A nanobody against antibiotic biosynthesis monooxygenase

This site on antibiotic biosynthesis monooxygenase poses a mixed chemical problem. Its helices set acidic side chains beside aromatic and aliphatic ones, and a neighbouring strand offers polar backbone groups. A binder has to cover the greasy surface while giving the polar groups something in return for the water they lose. All structures and binding outcomes here are computed, and none has been checked by experiment.

The target sequence is: MHAVIVSFTPQQGCADRLEALLLRQASDSLEKERHCQRFDVVRLRNENTFVLYELYRDEDAFRWHLETDHFHAFDQKSAPLVAEKKVLQGDLRQA

The starting nanobody is: QVQLQESGGGLVQPGGSLRLSCAASGTTFDNYGHGWYRQAPGKERELVASIRSSGRTNYAESVEGRFTISRDNVKNTLYLQMNSLKPEDTAMYYCRDGLRGSWGQGTQVTVSS

Numbering runs sequentially along each chain and follows no antibody scheme. At the start, the binder's CDR2 faces target E67, D69 and H72, while CDR3 reaches target F62, D75, A79 and K85. Y32 in CDR1 rests against target L66, and the framework meets target R17, Q76 and A79. Each round mutates the parent sequence, meaning the best design so far, and is compared with it.

Round 1. The binder changes from Y to H at position 32, S to E at position 54 and L to R at position 99, and computed binding goes down sharply. In the parent sequence, Y32 touches target L66, S54 hydrogen bonds to target E67, and L99 lies against target F62 while its backbone bonds to target K85. The variant cannot be placed reliably, so its contacts are unknown. A carboxylate beside E67 and a charge against F62 are both plausible liabilities, but the effects cannot be separated.

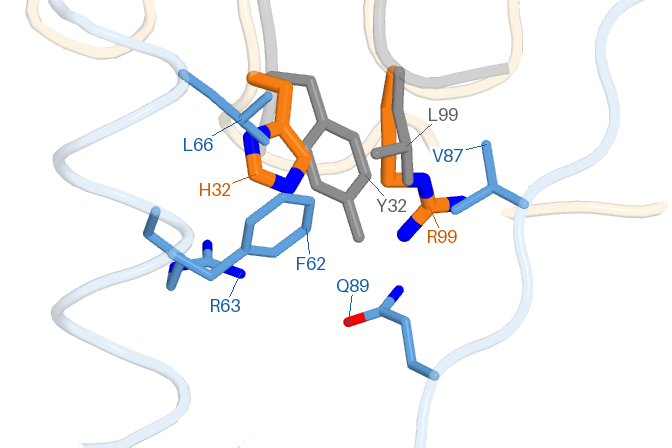
L to R at 99 and Y to H at 32 are laid onto the parent's pose, with old side chains gray, new ones orange and target F62, R63, L66, V87 and Q89 blue. Here and below, any dashes link polar atoms that lie close in one sampled model; a bond that most other predictions lack is treated as absent in the text.

Round 2. With S to T at position 50, S to F at position 53 and G to A at position 98, predicted affinity is lower. T50 lacks the serine's hydrogen bond to target H72. F53 keeps a backbone bond to target E67 but trades the hydroxyl's bond for packing. A98 gains contact with target F71 and a backbone bond to target K85, so the lost polar contacts may outweigh these additions.

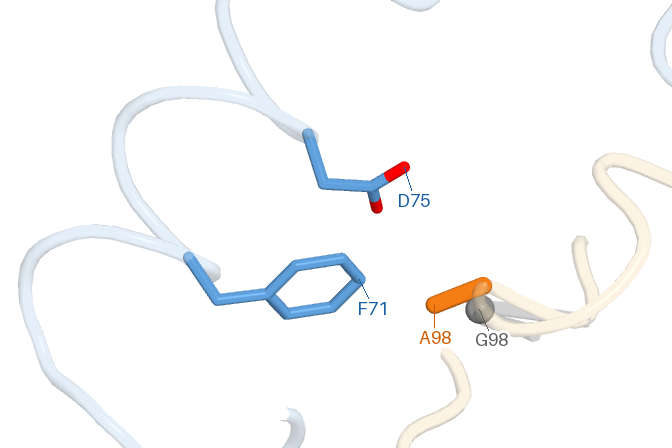
G to A at 98 is shown with target F71 and D75.

Round 3. Mutating R to K at position 56 leaves computed binding about the same. Lysine forms a salt bridge with target D69 just as arginine does, suggesting that either positive group serves. Binder R52 also picks up packing against target E67, with no evident benefit. The starting design remains the parent sequence.

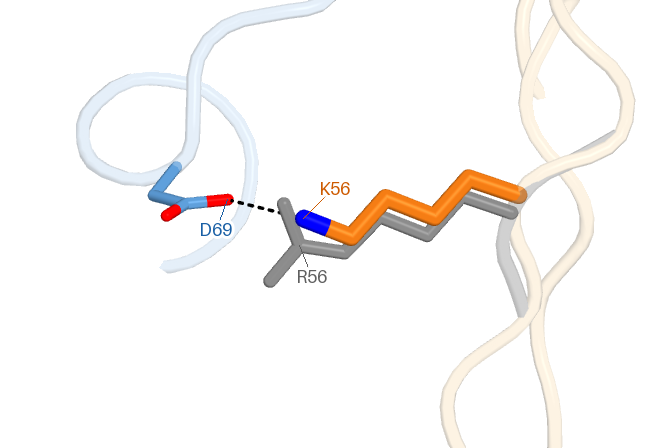
R to K at 56 is shown beside target D69.

Round 4. G to S at position 98 is expected to enhance affinity. The glycine only grazes target F71, D75 and K85, whereas serine hydrogen bonds to D75 and uses its backbone to bond to K85. A small hydroxyl probably suits this spot because it can partner the carboxylate without crowding the loop. S98 is carried forward in the new parent sequence.

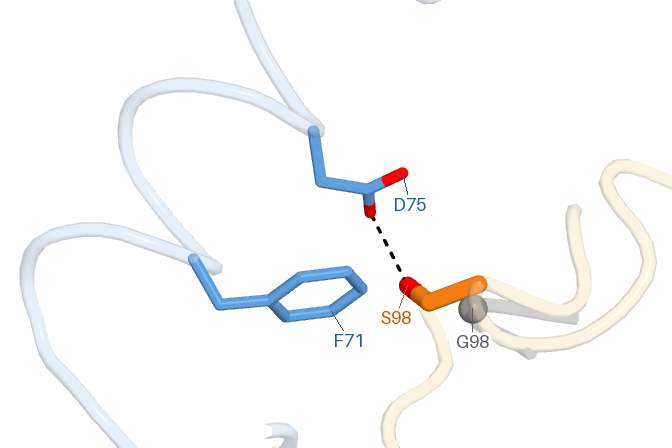
G to S at 98 appears with target F71 and D75.

Round 5. Combining Y to L at position 32, S to D at position 53 and L to F at position 99 lowers predicted affinity. L32 touches target R63 as well as L66, and F99 keeps target F62 while exchanging L66 for V87. D53 forms a salt bridge with target R63 but also sits close to the negative charge of target E67. That repulsion, or the altered fit at 99, may cost more than the new contacts return.

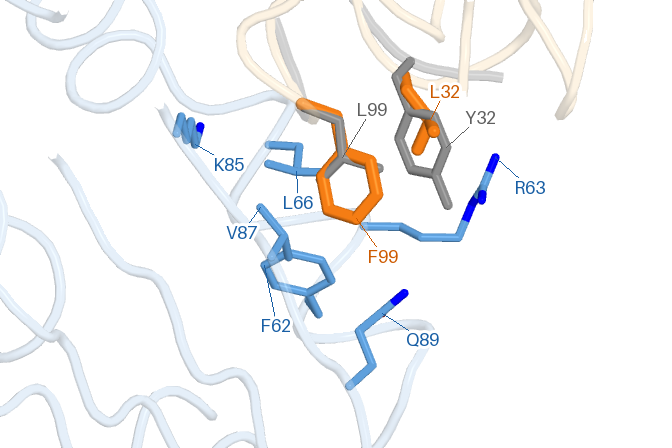
L to F at 99 and Y to L at 32 are drawn with target F62, R63, L66, K85 and V87.

Round 6. On changing R to N at position 52, computed binding goes down steeply. The arginine hydrogen bonds to the backbone of target E67, pairs with D69 and lies against H72, while the short, neutral asparagine merely brushes E67 and H72. Binder S53 and S54 also lose their hydrogen bonds to E67, which suggests that R52 helps hold the surrounding loop in place.

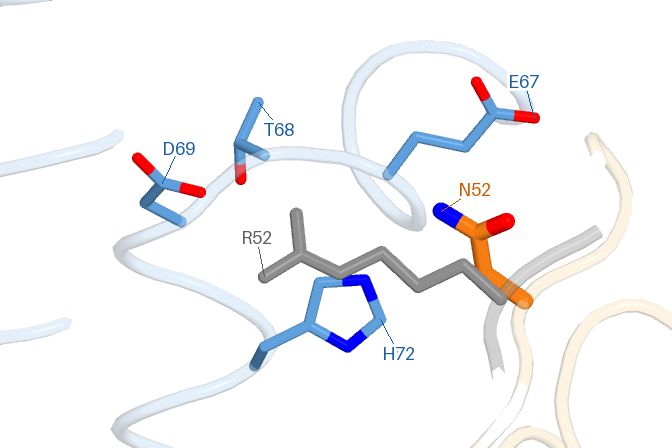
R to N at 52 is shown among target E67, T68, D69 and H72.

Round 7. Together, Y to K at position 32, S to G at position 53 and R to W at position 96 are expected to reduce affinity. K32 loses contact with target L66, while G53 retains the backbone bond to target E67. W96 touches target A79 and V82 but replaces the salt bridge to target D75 with a hydrogen bond. Nearby, the backbone bond to target K85 shifts from binder L99 to G101. Added packing on target F71 and P80 apparently fails to compensate, with the lost charge pair one possible cause.

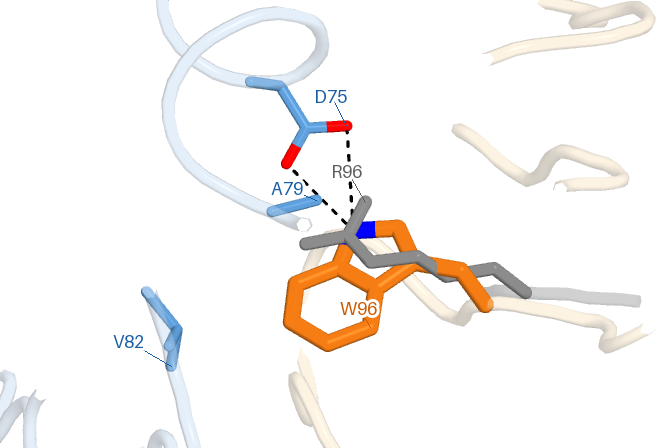
R to W at 96 appears with target D75, A79 and V82.

Round 8. The mutations are N to S at position 31, S to G at position 53 and R to Y at position 100, and predicted affinity is higher. R100 only skims target K85 and V87, whereas Y100 settles against V87. S31 makes no lasting contact, G53 keeps the backbone bond to target E67, and binder Y32 lets go of target L66. An aromatic ring covering valine is the most visible explanation, though it is not tested alone. All three mutations enter the parent sequence.

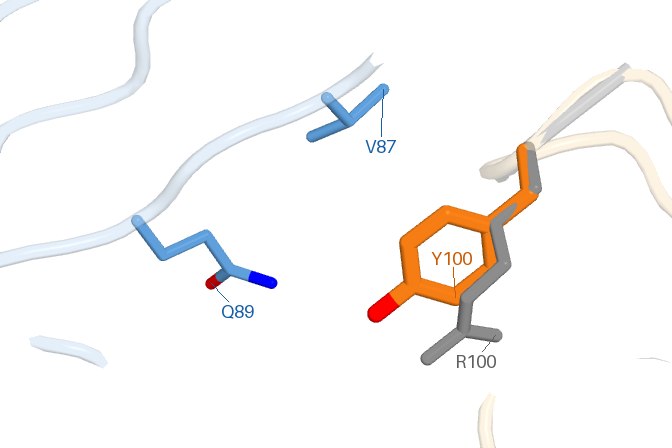
R to Y at 100 is shown with target V87 and Q89.

Round 9. After N to T at position 58, predicted affinity is essentially unchanged. The asparagine rests against target H72 and the threonine has no steady partner, so this contact seems to contribute little. The parent sequence keeps N58.

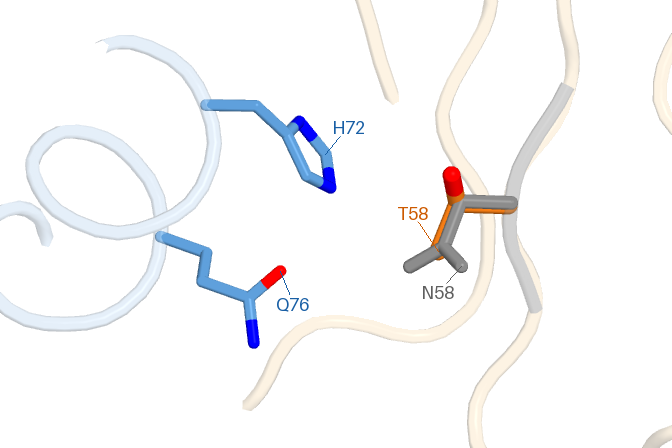
N to T at 58 is drawn with target H72 and Q76.

Round 10. G to A at position 53 makes little difference to computed binding. Both residues bond to target E67 through their backbone, and the added methyl group is apparently accommodated without finding a use. G53 stays.

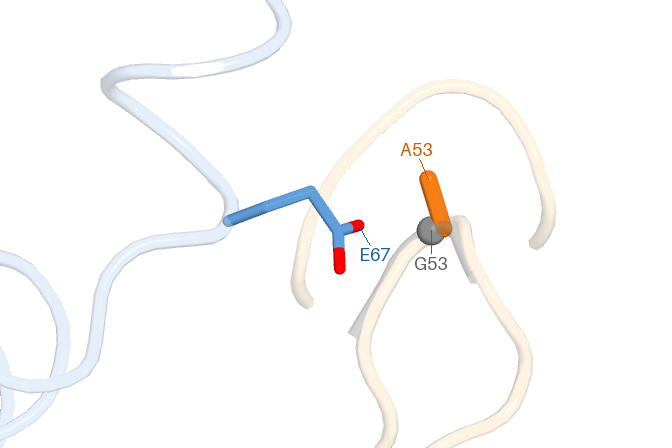
G to A at 53 appears beside target E67.

Round 11. With R to E at position 96, L to I at position 99 and Y to E at position 100, predicted affinity is far lower. E96 puts a negative charge next to target D75, where arginine makes a salt bridge, and gives up the packing on target A79. I99 still touches target F62 and L66 but loses the backbone bond to K85, and E100 no longer covers target V87. The charge reversal is a likely culprit, although all three positions lose something, and binder Y32 regaining target L66 does not rescue the design.

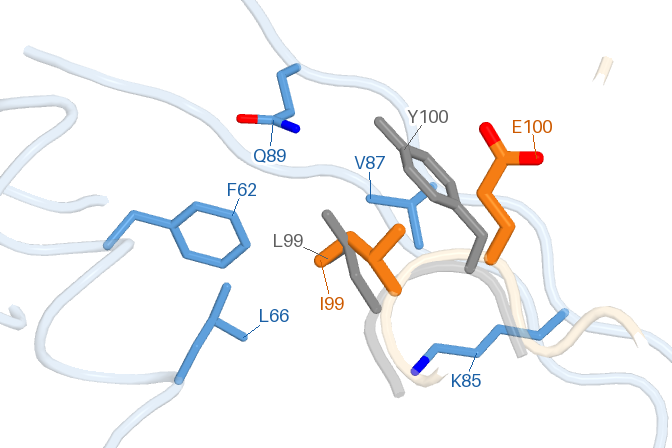
L to I at 99 and Y to E at 100 are shown with target F62, L66, K85, V87 and Q89.

Round 12. Changing S to K at position 98 sends computed binding down. Lysine keeps the backbone bond to target K85 and reaches target H72 for a hydrogen bond, while binder S31 gains a backbone bond to target R63. Yet K98 only lies against target D75, with neither the serine's hydrogen bond nor a salt bridge. The long side chain probably carries its charge past the carboxylate.

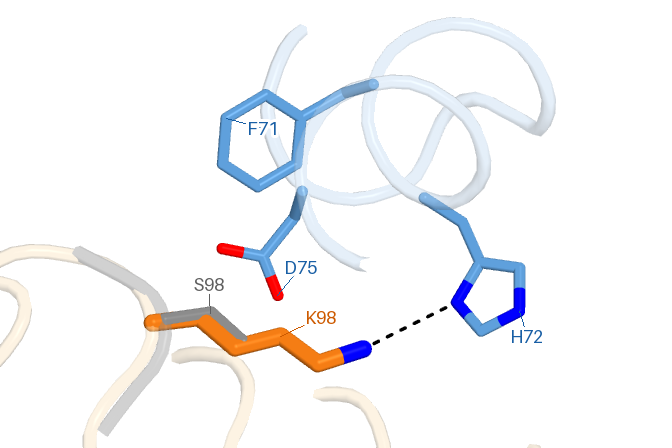
S to K at 98 is drawn with target F71, H72 and D75.

Round 13. T to A at position 28, H to F at position 34 and S to A at position 98 are together expected to reduce affinity. Positions 28 and 34 have no persistent target contact before or after, though indirect effects remain possible. A98 keeps the backbone bond to target K85 and touches target F71, but has no hydroxyl for target D75. As in round 12, the result is consistent with that hydrogen bond mattering.

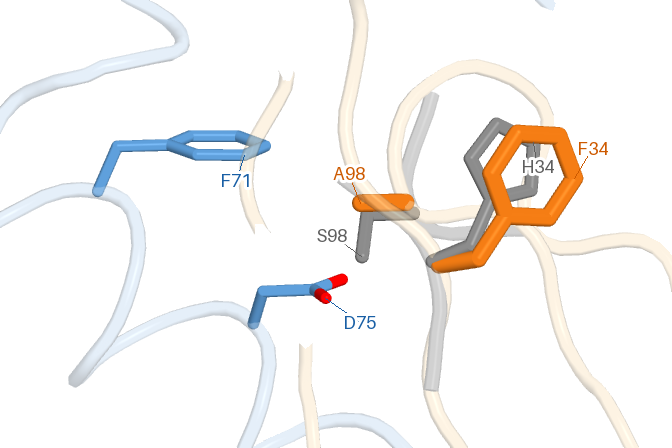
S to A at 98 and H to F at 34 appear with target F71 and D75.

Round 14. The binder takes R to K at position 96, L to V at position 99 and G to Q at position 101, and computed binding goes down. K96 preserves the salt bridge to target D75 and the contact with A79. Q101 adds packing on target V82 and K85, as does binder S98 on target F71. The shorter V99 holds target L66 and K85 but no longer reaches F62. That is the clearest loss, though the other mutations may share the blame.

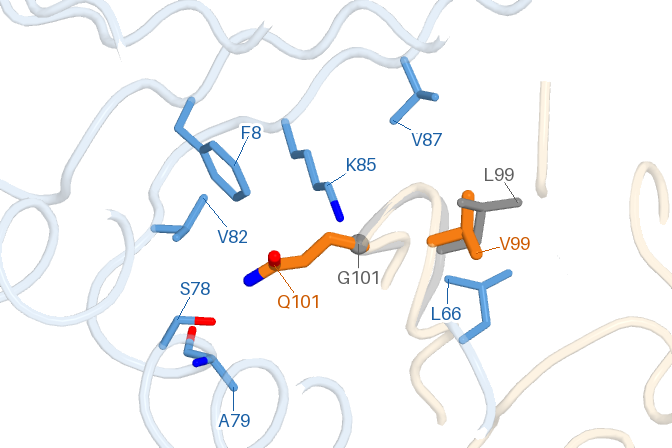
L to V at 99 and G to Q at 101 are shown with target residues including L66, V82, K85 and V87.

Round 15. R to N at position 52, now made in the current parent sequence, gives lower predicted affinity. Asparagine keeps some packing on target E67 but loses the bond to its backbone, the salt bridge to D69 and the contact with H72. The drop is less severe than in round 6, perhaps because binder positions 53 and 54 keep their hydrogen bonds this time.

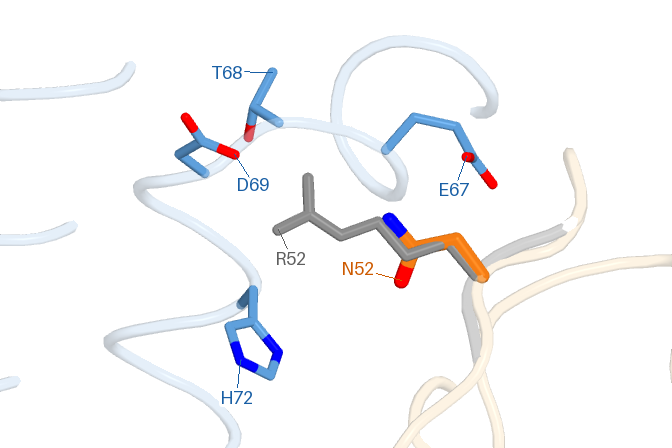
R to N at 52 is drawn with target E67, T68, D69 and H72.

Round 16. With T to L at position 57, N to T at position 58 and Y to F at position 100, computed binding holds about level. Position 57 has no stable target contact either way, and T58 here touches target H72 as asparagine does. F100 covers target V87 like tyrosine, suggesting that the ring matters more than its hydroxyl. The parent sequence is retained.

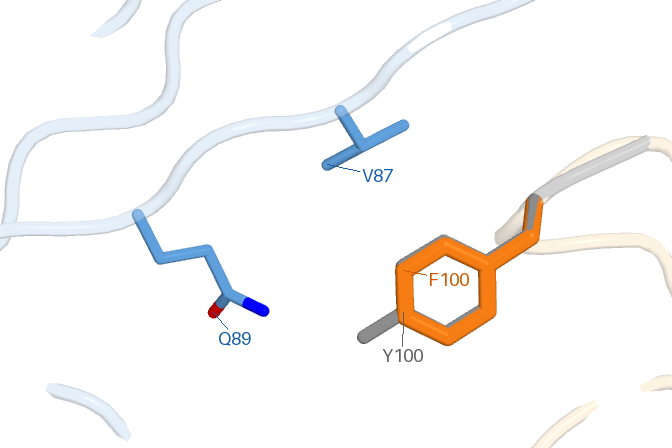
Y to F at 100 appears with target V87 and Q89.

The best design overall comes from round 8 and carries N to S at position 31, S to G at position 53, G to S at position 98 and R to Y at position 100. Its predicted affinity is higher than that of the starting nanobody, and its interface is modelled with confidence.

Its sequence is: QVQLQESGGGLVQPGGSLRLSCAASGTTFDSYGHGWYRQAPGKERELVASIRGSGRTNYAESVEGRFTISRDNVKNTLYLQMNSLKPEDTAMYYCRDSLYGSWGQGTQVTVSS

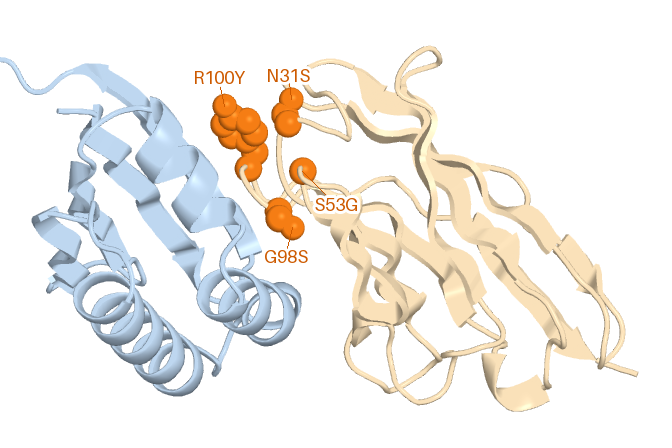
The final complex shows the target in pale blue and the binder in pale orange, with side chains that differ from the start as orange spheres.

The predictions favor a binder that meets this target's acidic helical surface with well-placed positive charges and hydrogen bond donors. In CDR2 that means arginine at 52, spanning target E67, D69 and H72, supported by a small residue at 53 and serine at 54 bonding to E67. In CDR3 it means arginine at 96 and a short hydroxyl side chain at 98, both directed at target D75. The case for 52 and 98 rests on single mutations, whereas that for 96 comes only from combinations.

For the hydrophobic surface, the predictions favor leucine at 99 against target F62 and L66 and an aromatic ring at 100 over target V87, with the backbone of 98 and 99 bonded to target K85. The framework contacts persist but are untested: Y37 and W103 on target A79, L47 on target Q76, and E44 paired with target R17. Binder positions 56 to 58 tolerate the substitutions tried. The changes to avoid appear to be acidic residues near target E67 or D75, a short neutral residue at 52, and giving up a well-placed polar contact with those acids merely to add packing.